The starting design is a 75-residue helical minibinder that sets its second and third helices against a *Pristionchus* ADP ribosylation factor. All structures and binding effects described here are computed, not measured.

Target sequence: MGILYSSCIPNRDCKIVIMGLEGGGKTSLINWIKEGKAPEQPPQVTYSFNYFEYSKYGYSMKMFDIGGTDRKTTFWRHFLAGAHALIYVVDSSDFTRLGEAREQLHKILGFESMQGVRTLIFANKIDLQERKICKVASVELIRKELGLDNSFHQWCIEPCSAVTGAGVDTGLKWVLQGN

Starting design: HLSEAERRARAERLSKRLSRRLRAALERLRANPYDQAAEDEIDRAMDLFHENGLEPSIPLIQALMDVMDEVDAAQ

Modelled complex:
């Protein structure tokens, strides 16, 4: 019964924080989100913070790319405040750093501002196994190693590749829509 | 009972004041990575932004993150 004006319906505004250990492919993944392809050249030395806007799926997303593990964590709360969702990027080909990722992830999720914030884990670099370069950690192993079984946060692990784009749209839809 | 124009002007003045405080504290911390008073002022300015429903400009947020990286590297 009402008149539907889909072109007049504004996108929902939301703030997305993206974090992960150095080397997990976060920069390439962000480039895929922005441009629909992997960067043609290797990533250059990047600043620890990047901001971009991206509109899709009925959302106008303000994406806060917060890098590095050696920053003072006392200031994270200011950048986490108001976040609608967290995207945490993991290198699924690097089994040796899953414990470090666990520690960082739970520190992030422990902030009061992160209560109730939906958490997407991108298990990146699945293309390496598809290309028979190396094995990658299974979703089951990542779930266990990241300690997600006892989490009170709504979470999802999405295998993905910044090289092929696999899993990227699926993960974004989940983190925004909560399916 | 402020008009909408008056509310916007008040918010803009507060944002400019907080931005100036934040920039000054960042300059102090960059000059002395162990300046705890500068760190405390950064926290306070950021809290005041959030308490008033304001955010620093993106360039200022970038500057804050760059300073934190420099401070971490110095320690």
């Amino acid at each position: 019964m009402g008149i539907l004006y889909s072109s007049c319906i504004p996108n929902r505004d939301c703030k997305i924080v993206i974090m992960g250990l150095e080397g997990g492919g976060k920069t390439s993944l962000i480039n895929w989100i922005k441009e629909g392809k992997a960067p043609e050249q290797p990533p250059q030395v990047t600043y620890s913070f990047n901001y971009f806007e991206y509109s899709k799926y009925g959302y106008s997303m303000k994406m806060f790319d917060i890098g590095g593990t050696d920053r003072k964590t006392t200031f994270w709360r200011h950048f986490l405040a108001g976040a609608h969702a967290l995207i945490y990027v993991v290198d699924s080909s690097d089994f040796t750093r899953l414990g470090e990722a666990r520690e960082q992830l739970h520190k992030i999720l422990g902030f009061e501002s992160m209560q109730g914030v939906r958490t997407l884990i991108f298990a990146n670099k699945i293309d390496l196994q598809e290309r028979k370069i190396c094995k990658v950690a299974s979703v089951e192993l990542i779930r266990k190693e990241l300690g997600l079984d006892n989490s009170f946060h709504q979470w999802c692990i999405e295998p993905c590749s910044a090289v092929t784009g696999a899993g990227v749209d699926t993960g974004l839809k989940w983190v925004l829509q909560g399916n | 009972h402020l008009s909408e124009a008056e509310r916007r002007a008040r918010a803009e003045r507060l944002s400019k004041r907080l931005s100036r405080r934040l920039r000054a504290a960042l300059e102090r911390l960059r000059a002395n990575p162990y300046d705890q008073a500068a760190e405390d002022e950064i926290d306070r300015a950021m809290d005041l932004f959030h308490e008033n429903g304001l955010e620093p400009s993106i360039p200022l947020i970038q500057a804050l993150m760059d300073v934190m990286d420099e401070v971490d590297a110095a320690q």

Residues belong to the binder unless identified as the target's. On helix 2, Asp43 and Asp47 form salt bridges with target Arg77, while Ile42, Met46 and His50 lie against target Phe75 or His78. Helix 3 covers target Phe49, Phe75 and Phe79 with Ile61, Leu64, Met65 and Met68, and Gln62 and Asp69 add hydrogen bonds alongside. Each candidate is built on and compared with the reference, the best design so far.

## Candidate 1

L29Y leaves predicted affinity essentially unchanged. Leu29, on helix 1, has no lasting contact with the target, whereas tyrosine reaches target Phe75. The added aromatic contact brings no evident benefit here, and the starting design remains the reference.

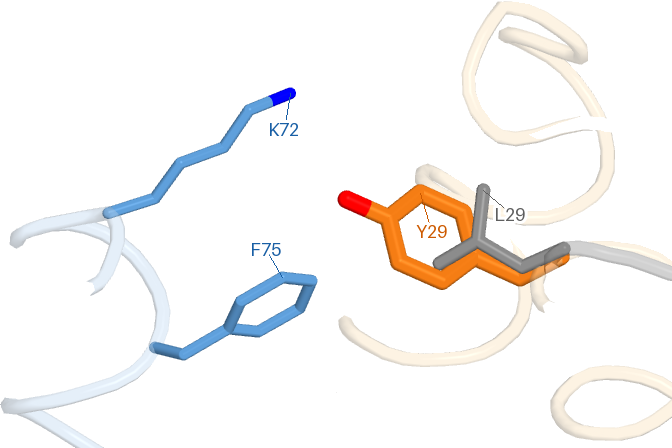
L29Y near target Lys72 and Phe75, with the old side chain gray, the new one orange and target residues blue. In every panel, a dashed line is a polar contact in that particular model; only those that persist from model to model count as bonds in the text.

## Candidate 2

D43E/I58V scores level with the reference and is not retained. Glu43 rests against target Thr74 and Phe75, giving up aspartate's salt bridge to target Arg77 and hydrogen bond to target His78. Val58, like isoleucine, touches target Tyr51. New packing may offset the lost polar bonds.

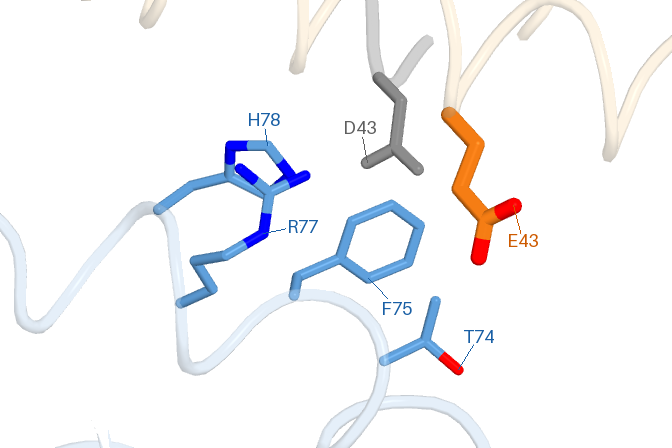
D43E with target Thr74, Phe75, Arg77 and His78.

## Candidate 3

Q62M/D72H makes no appreciable difference in silico, so the reference stands. Met62 only grazes target Phe49 and cannot reproduce glutamine's hydrogen bond to its backbone. His72 stays against target Arg71 while removing a negative charge near target Asp70. A loss and a gain may cancel, or both may be minor.

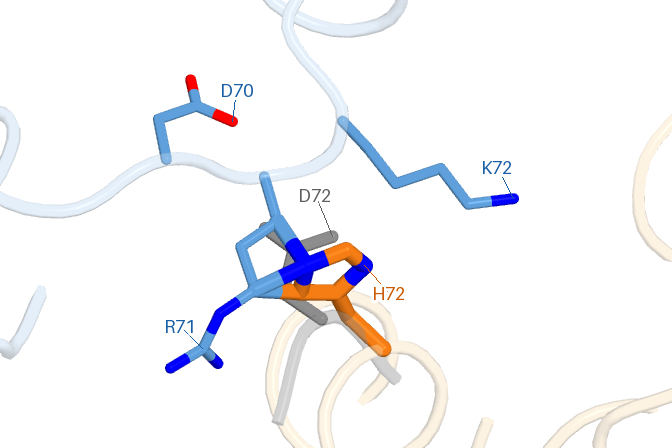
D72H with target Asp70, Arg71 and Lys72.

## Candidate 4

With D43N/M46L, predicted affinity again holds steady, and neither mutation is kept. Asn43 trades the bonds to target Arg77 and His78 for contact with target Phe75. Leu46 retains methionine's contact with target His78 and also meets that phenylalanine. Asp43's charge appears dispensable in this setting, where Asp47 remains.

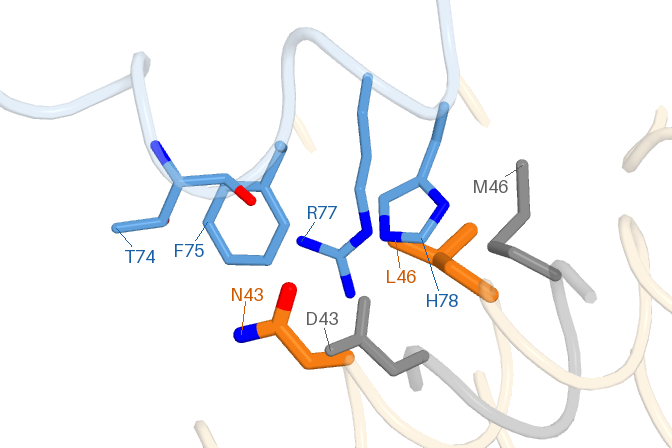
D43N/M46L with target Thr74, Phe75, Arg77 and His78.

## Candidate 5

H50N/I61M outperforms the reference in silico and replaces it. Asn50 hydrogen-bonds to target His78, which histidine merely lay against. Met61 keeps isoleucine's contacts with target Phe49 and Phe79 and extends to target Phe64. A flexible, unbranched side chain plausibly suits this aromatic cluster, although either mutation could be responsible.

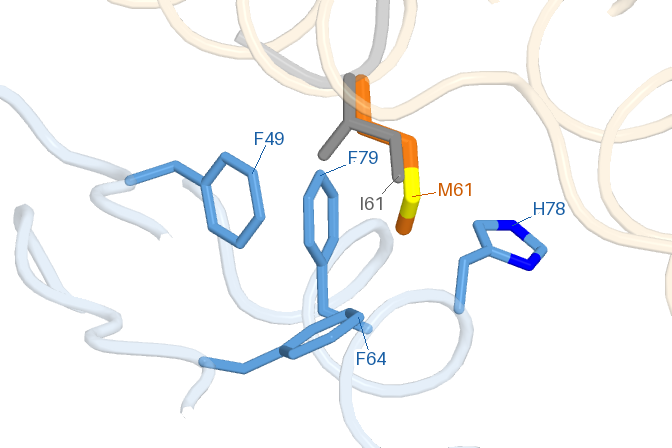
I61M with target Phe49, Phe64, His78 and Phe79.

## Candidate 6

D72P scores about the same as the reference and is set aside. Near the end of helix 3, proline replaces a salt bridge to target Arg71 with a backbone hydrogen bond to target Lys72, which loses its own bridge to binder Asp69. These peripheral charge pairs seem to contribute little.

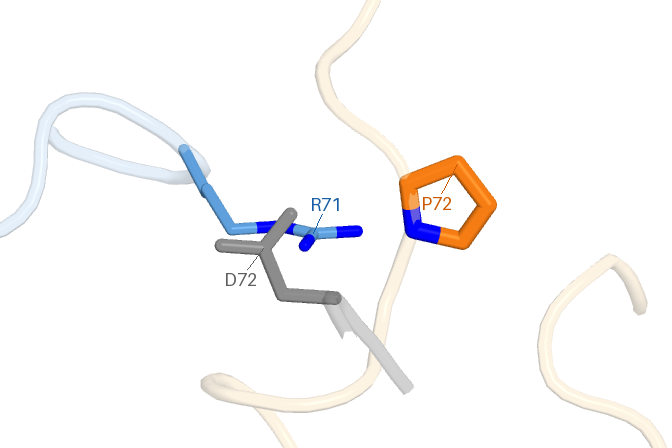
D72P near target Arg71, with the old binder laid onto the new pose.

## Candidate 7

Predicted affinity is higher with L29Y/D69E, which becomes the reference. Tyr29 hydrogen-bonds to target Lys72, where leucine made no stable contact. Glu69 keeps a hydrogen bond to target Ser48 but gives up aspartate's bond to that residue's backbone and its salt bridge to target Lys72. Asp66 now engages the serine backbone, and Gln62 meets target Tyr47.

Because L29Y alone was neutral on the starting design, the gain may come from D69E or from the combination.

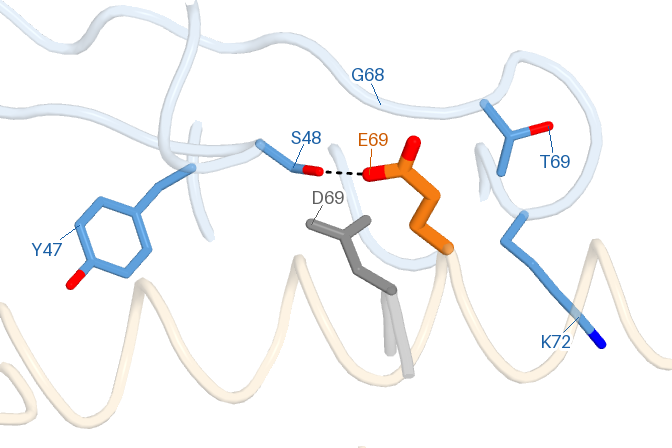
D69E with target Tyr47, Ser48, Gly68, Thr69 and Lys72.

## Candidate 8

L64Y scores far below the reference and is dropped. Tyrosine adds target Phe75 to leucine's contact with target Phe79, but Glu39 and Ile42 lose touch with the former, and Tyr29 loses its bond to target Lys72. The bulky ring probably crowds its neighbors away from the target.

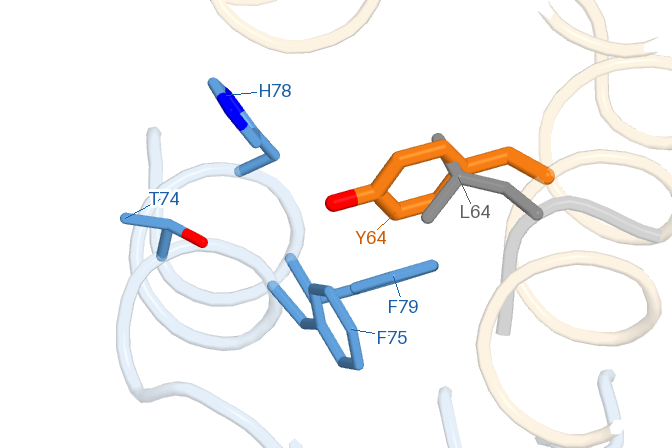
L64Y with target Thr74, Phe75, His78 and Phe79.

## Candidate 9

D43S/D47N underperforms by a wide margin in silico and is discarded. Neither neutral replacement holds a contact, so the salt bridges to target Arg77 disappear, along with Asp43's contacts with target Phe75 and His78. Since other replacements at 43 were tolerated, the likely cause is losing Asp47 or both acids together, though serine's small size may also matter.

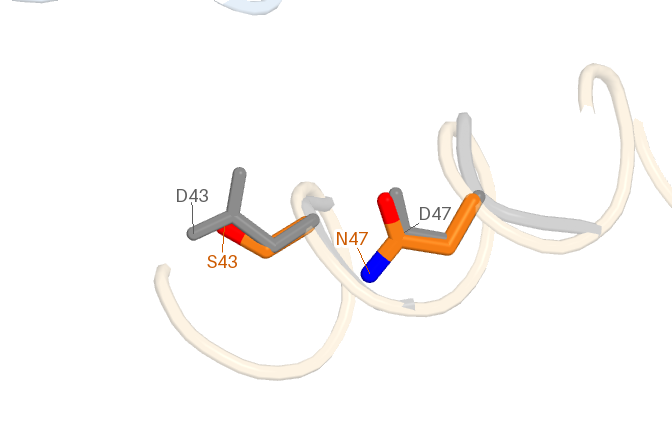
D43S/D47N, with the old binder laid onto the new pose and no target residue close enough to draw.

## Candidate 10

E69Q has no clear effect on predicted affinity, and Glu69 stays. The amide hydrogen-bonds to target Ser48 just as the carboxylate does, suggesting that position 69 can do its job without a charge.

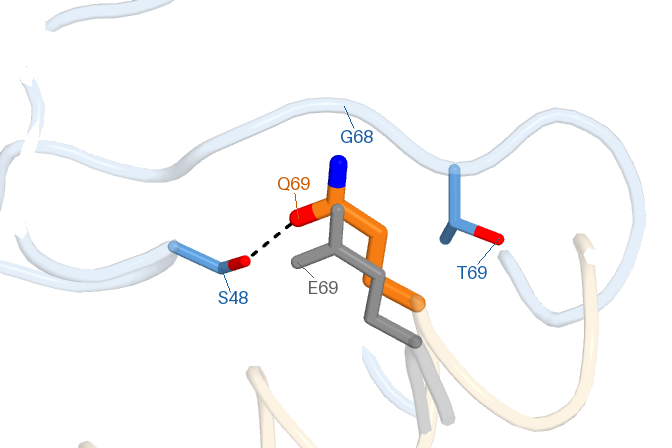
E69Q with target Ser48, Gly68 and Thr69.

## Candidate 11

For D66R, predicted affinity is lower, and the mutation is not adopted. Aspartate hydrogen-bonds to both the side chain and backbone of target Ser48, whereas arginine only leans on target Tyr47. This loop appears to prefer a short hydrogen-bond acceptor to a long, positive donor.

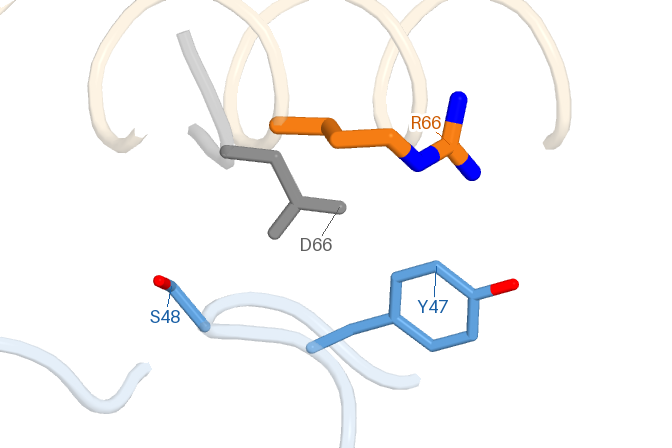
D66R with target Tyr47 and Ser48.

## Candidate 12

M68V scores above the reference and is carried forward. Valine keeps methionine's contact with target Phe75 but no longer reaches target Lys72. Leu64 now touches the phenylalanine too, as does Tyr29, which releases its hydrogen bond to the lysine. The smaller side chain may let its neighbors close around the ring.

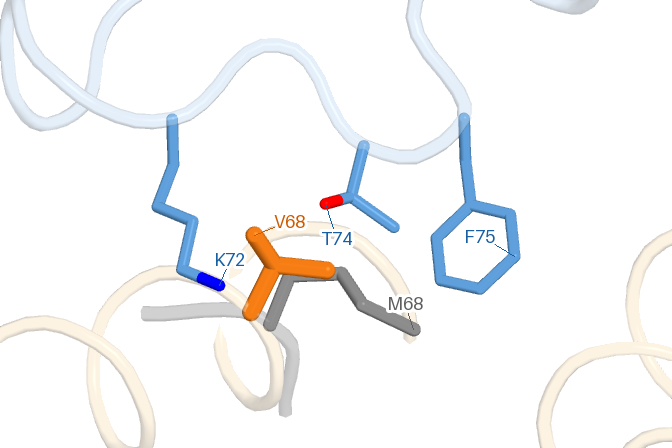
M68V with target Lys72, Thr74 and Phe75.

## Candidate 13

Predicted affinity is much lower for M61I/D72E, leaving the reference in place. Ile61 touches the same target phenylalanines as methionine, including Phe64. Glu72 loses the salt bridge to target Arg71 but gains packing and a hydrogen bond to the backbone of target Lys72. Gln62, Leu64 and Met65 each lose a contact.

The mutated residues' contacts do not readily explain the drop. Earlier tolerance at position 72 points tentatively to the branched isoleucine, but the effects are not separated.

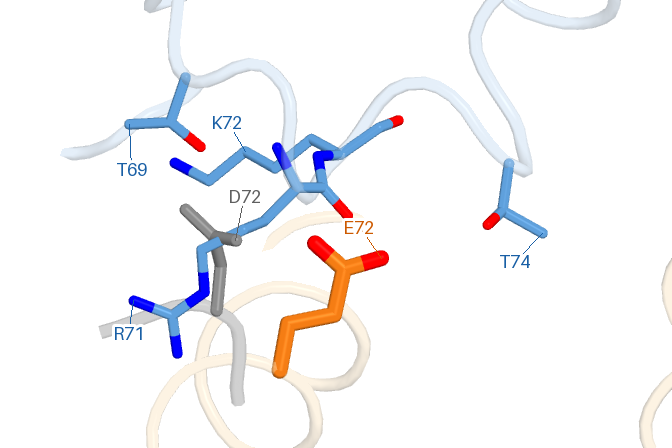
D72E with target Thr69, Arg71, Lys72 and Thr74.

## Candidate 14

Q62F falls far below the reference in silico and is rejected. Phenylalanine spreads over target Phe49, Asn50 and Tyr51, abandoning glutamine's contact with target Tyr47 and hydrogen bond to the backbone of target Phe49. Met62 also lacked that bond, without an evident penalty in candidate 3, so the rigid ring's bulk may be the greater problem.

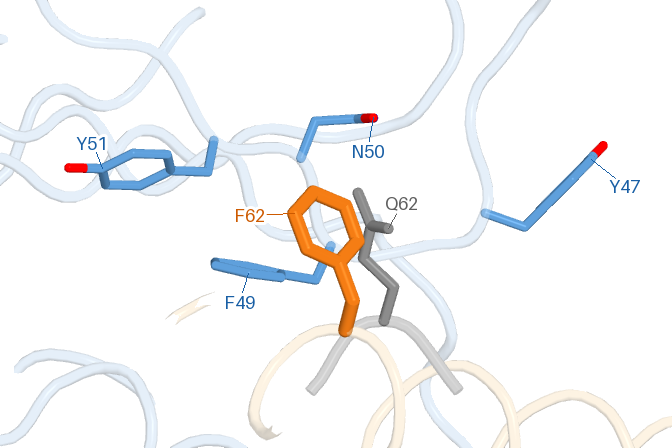
Q62F with target Tyr47, Phe49, Asn50 and Tyr51.

## Candidate 15

Y29W/M65I strongly underperforms the reference in silico and is not kept. Trp29 adds target Lys72 to tyrosine's contact with target Phe75, and Ile65 retains methionine's partners, target Ser48, Phe49 and Phe79. However, Leu64 leaves target Phe75, and Gln62 and Asp66 leave target Tyr47. Either the larger ring or the new branching could be unseating helix 3.

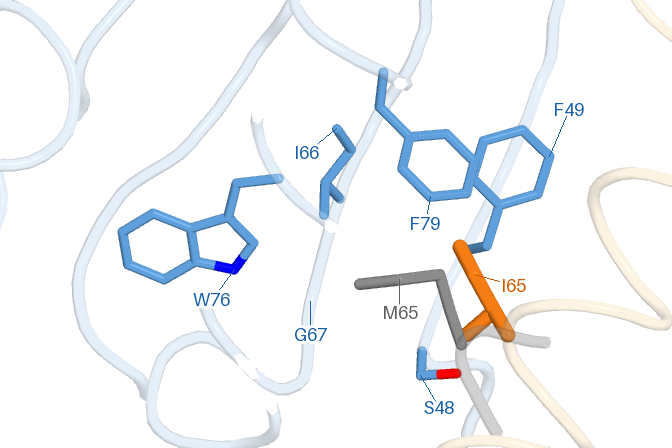
M65I with target Ser48, Phe49, Ile66, Gly67, Trp76 and Phe79.

## Final design

Candidate 12 is the best overall. It carries L29Y/H50N/I61M/M68V/D69E, and its predicted affinity is far higher than that of the starting design. The interface is confidently modelled, although Asn50's hydrogen bond is absent from it and Glu69 now rests against target Gly68.

Final sequence: HLSEAERRARAERLSKRLSRRLRAALERYRANPYDQAAEDEIDRAMDLFNENGLEPSIPLMQALMDVVEEVDAAQ

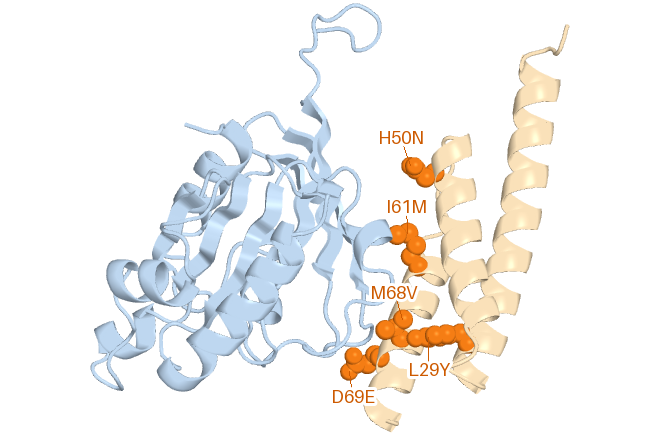
The final complex, with the target pale blue, the binder pale orange and side chains that differ from the start as orange spheres.

## What the target wants

The predictions favor closely fitted hydrophobic side chains over the target's Phe49, Phe64, Phe75 and Phe79: methionine at binder positions 61 and 65, leucine at 64 and a compact valine at 68. Tyr29 and Ile42 help enclose target Phe75. The case for the methionines rests on paired mutations and is less certain.

Around this core, the models favor acidic side chains facing target Arg77, particularly at 47, and aspartate at 66 for target Ser48. Glutamine suits 62, either glutamate or glutamine serves at 69, and 72 tolerates histidine or proline.

They disfavor aromatic rings at 62 and 64, arginine at 66, and removing both acids at 43 and 47. Isoleucine at 61 or 65 and tryptophan at 29 warrant caution. Throughout, an added contact is a poor guide to predicted affinity unless the neighboring residues also keep their fit.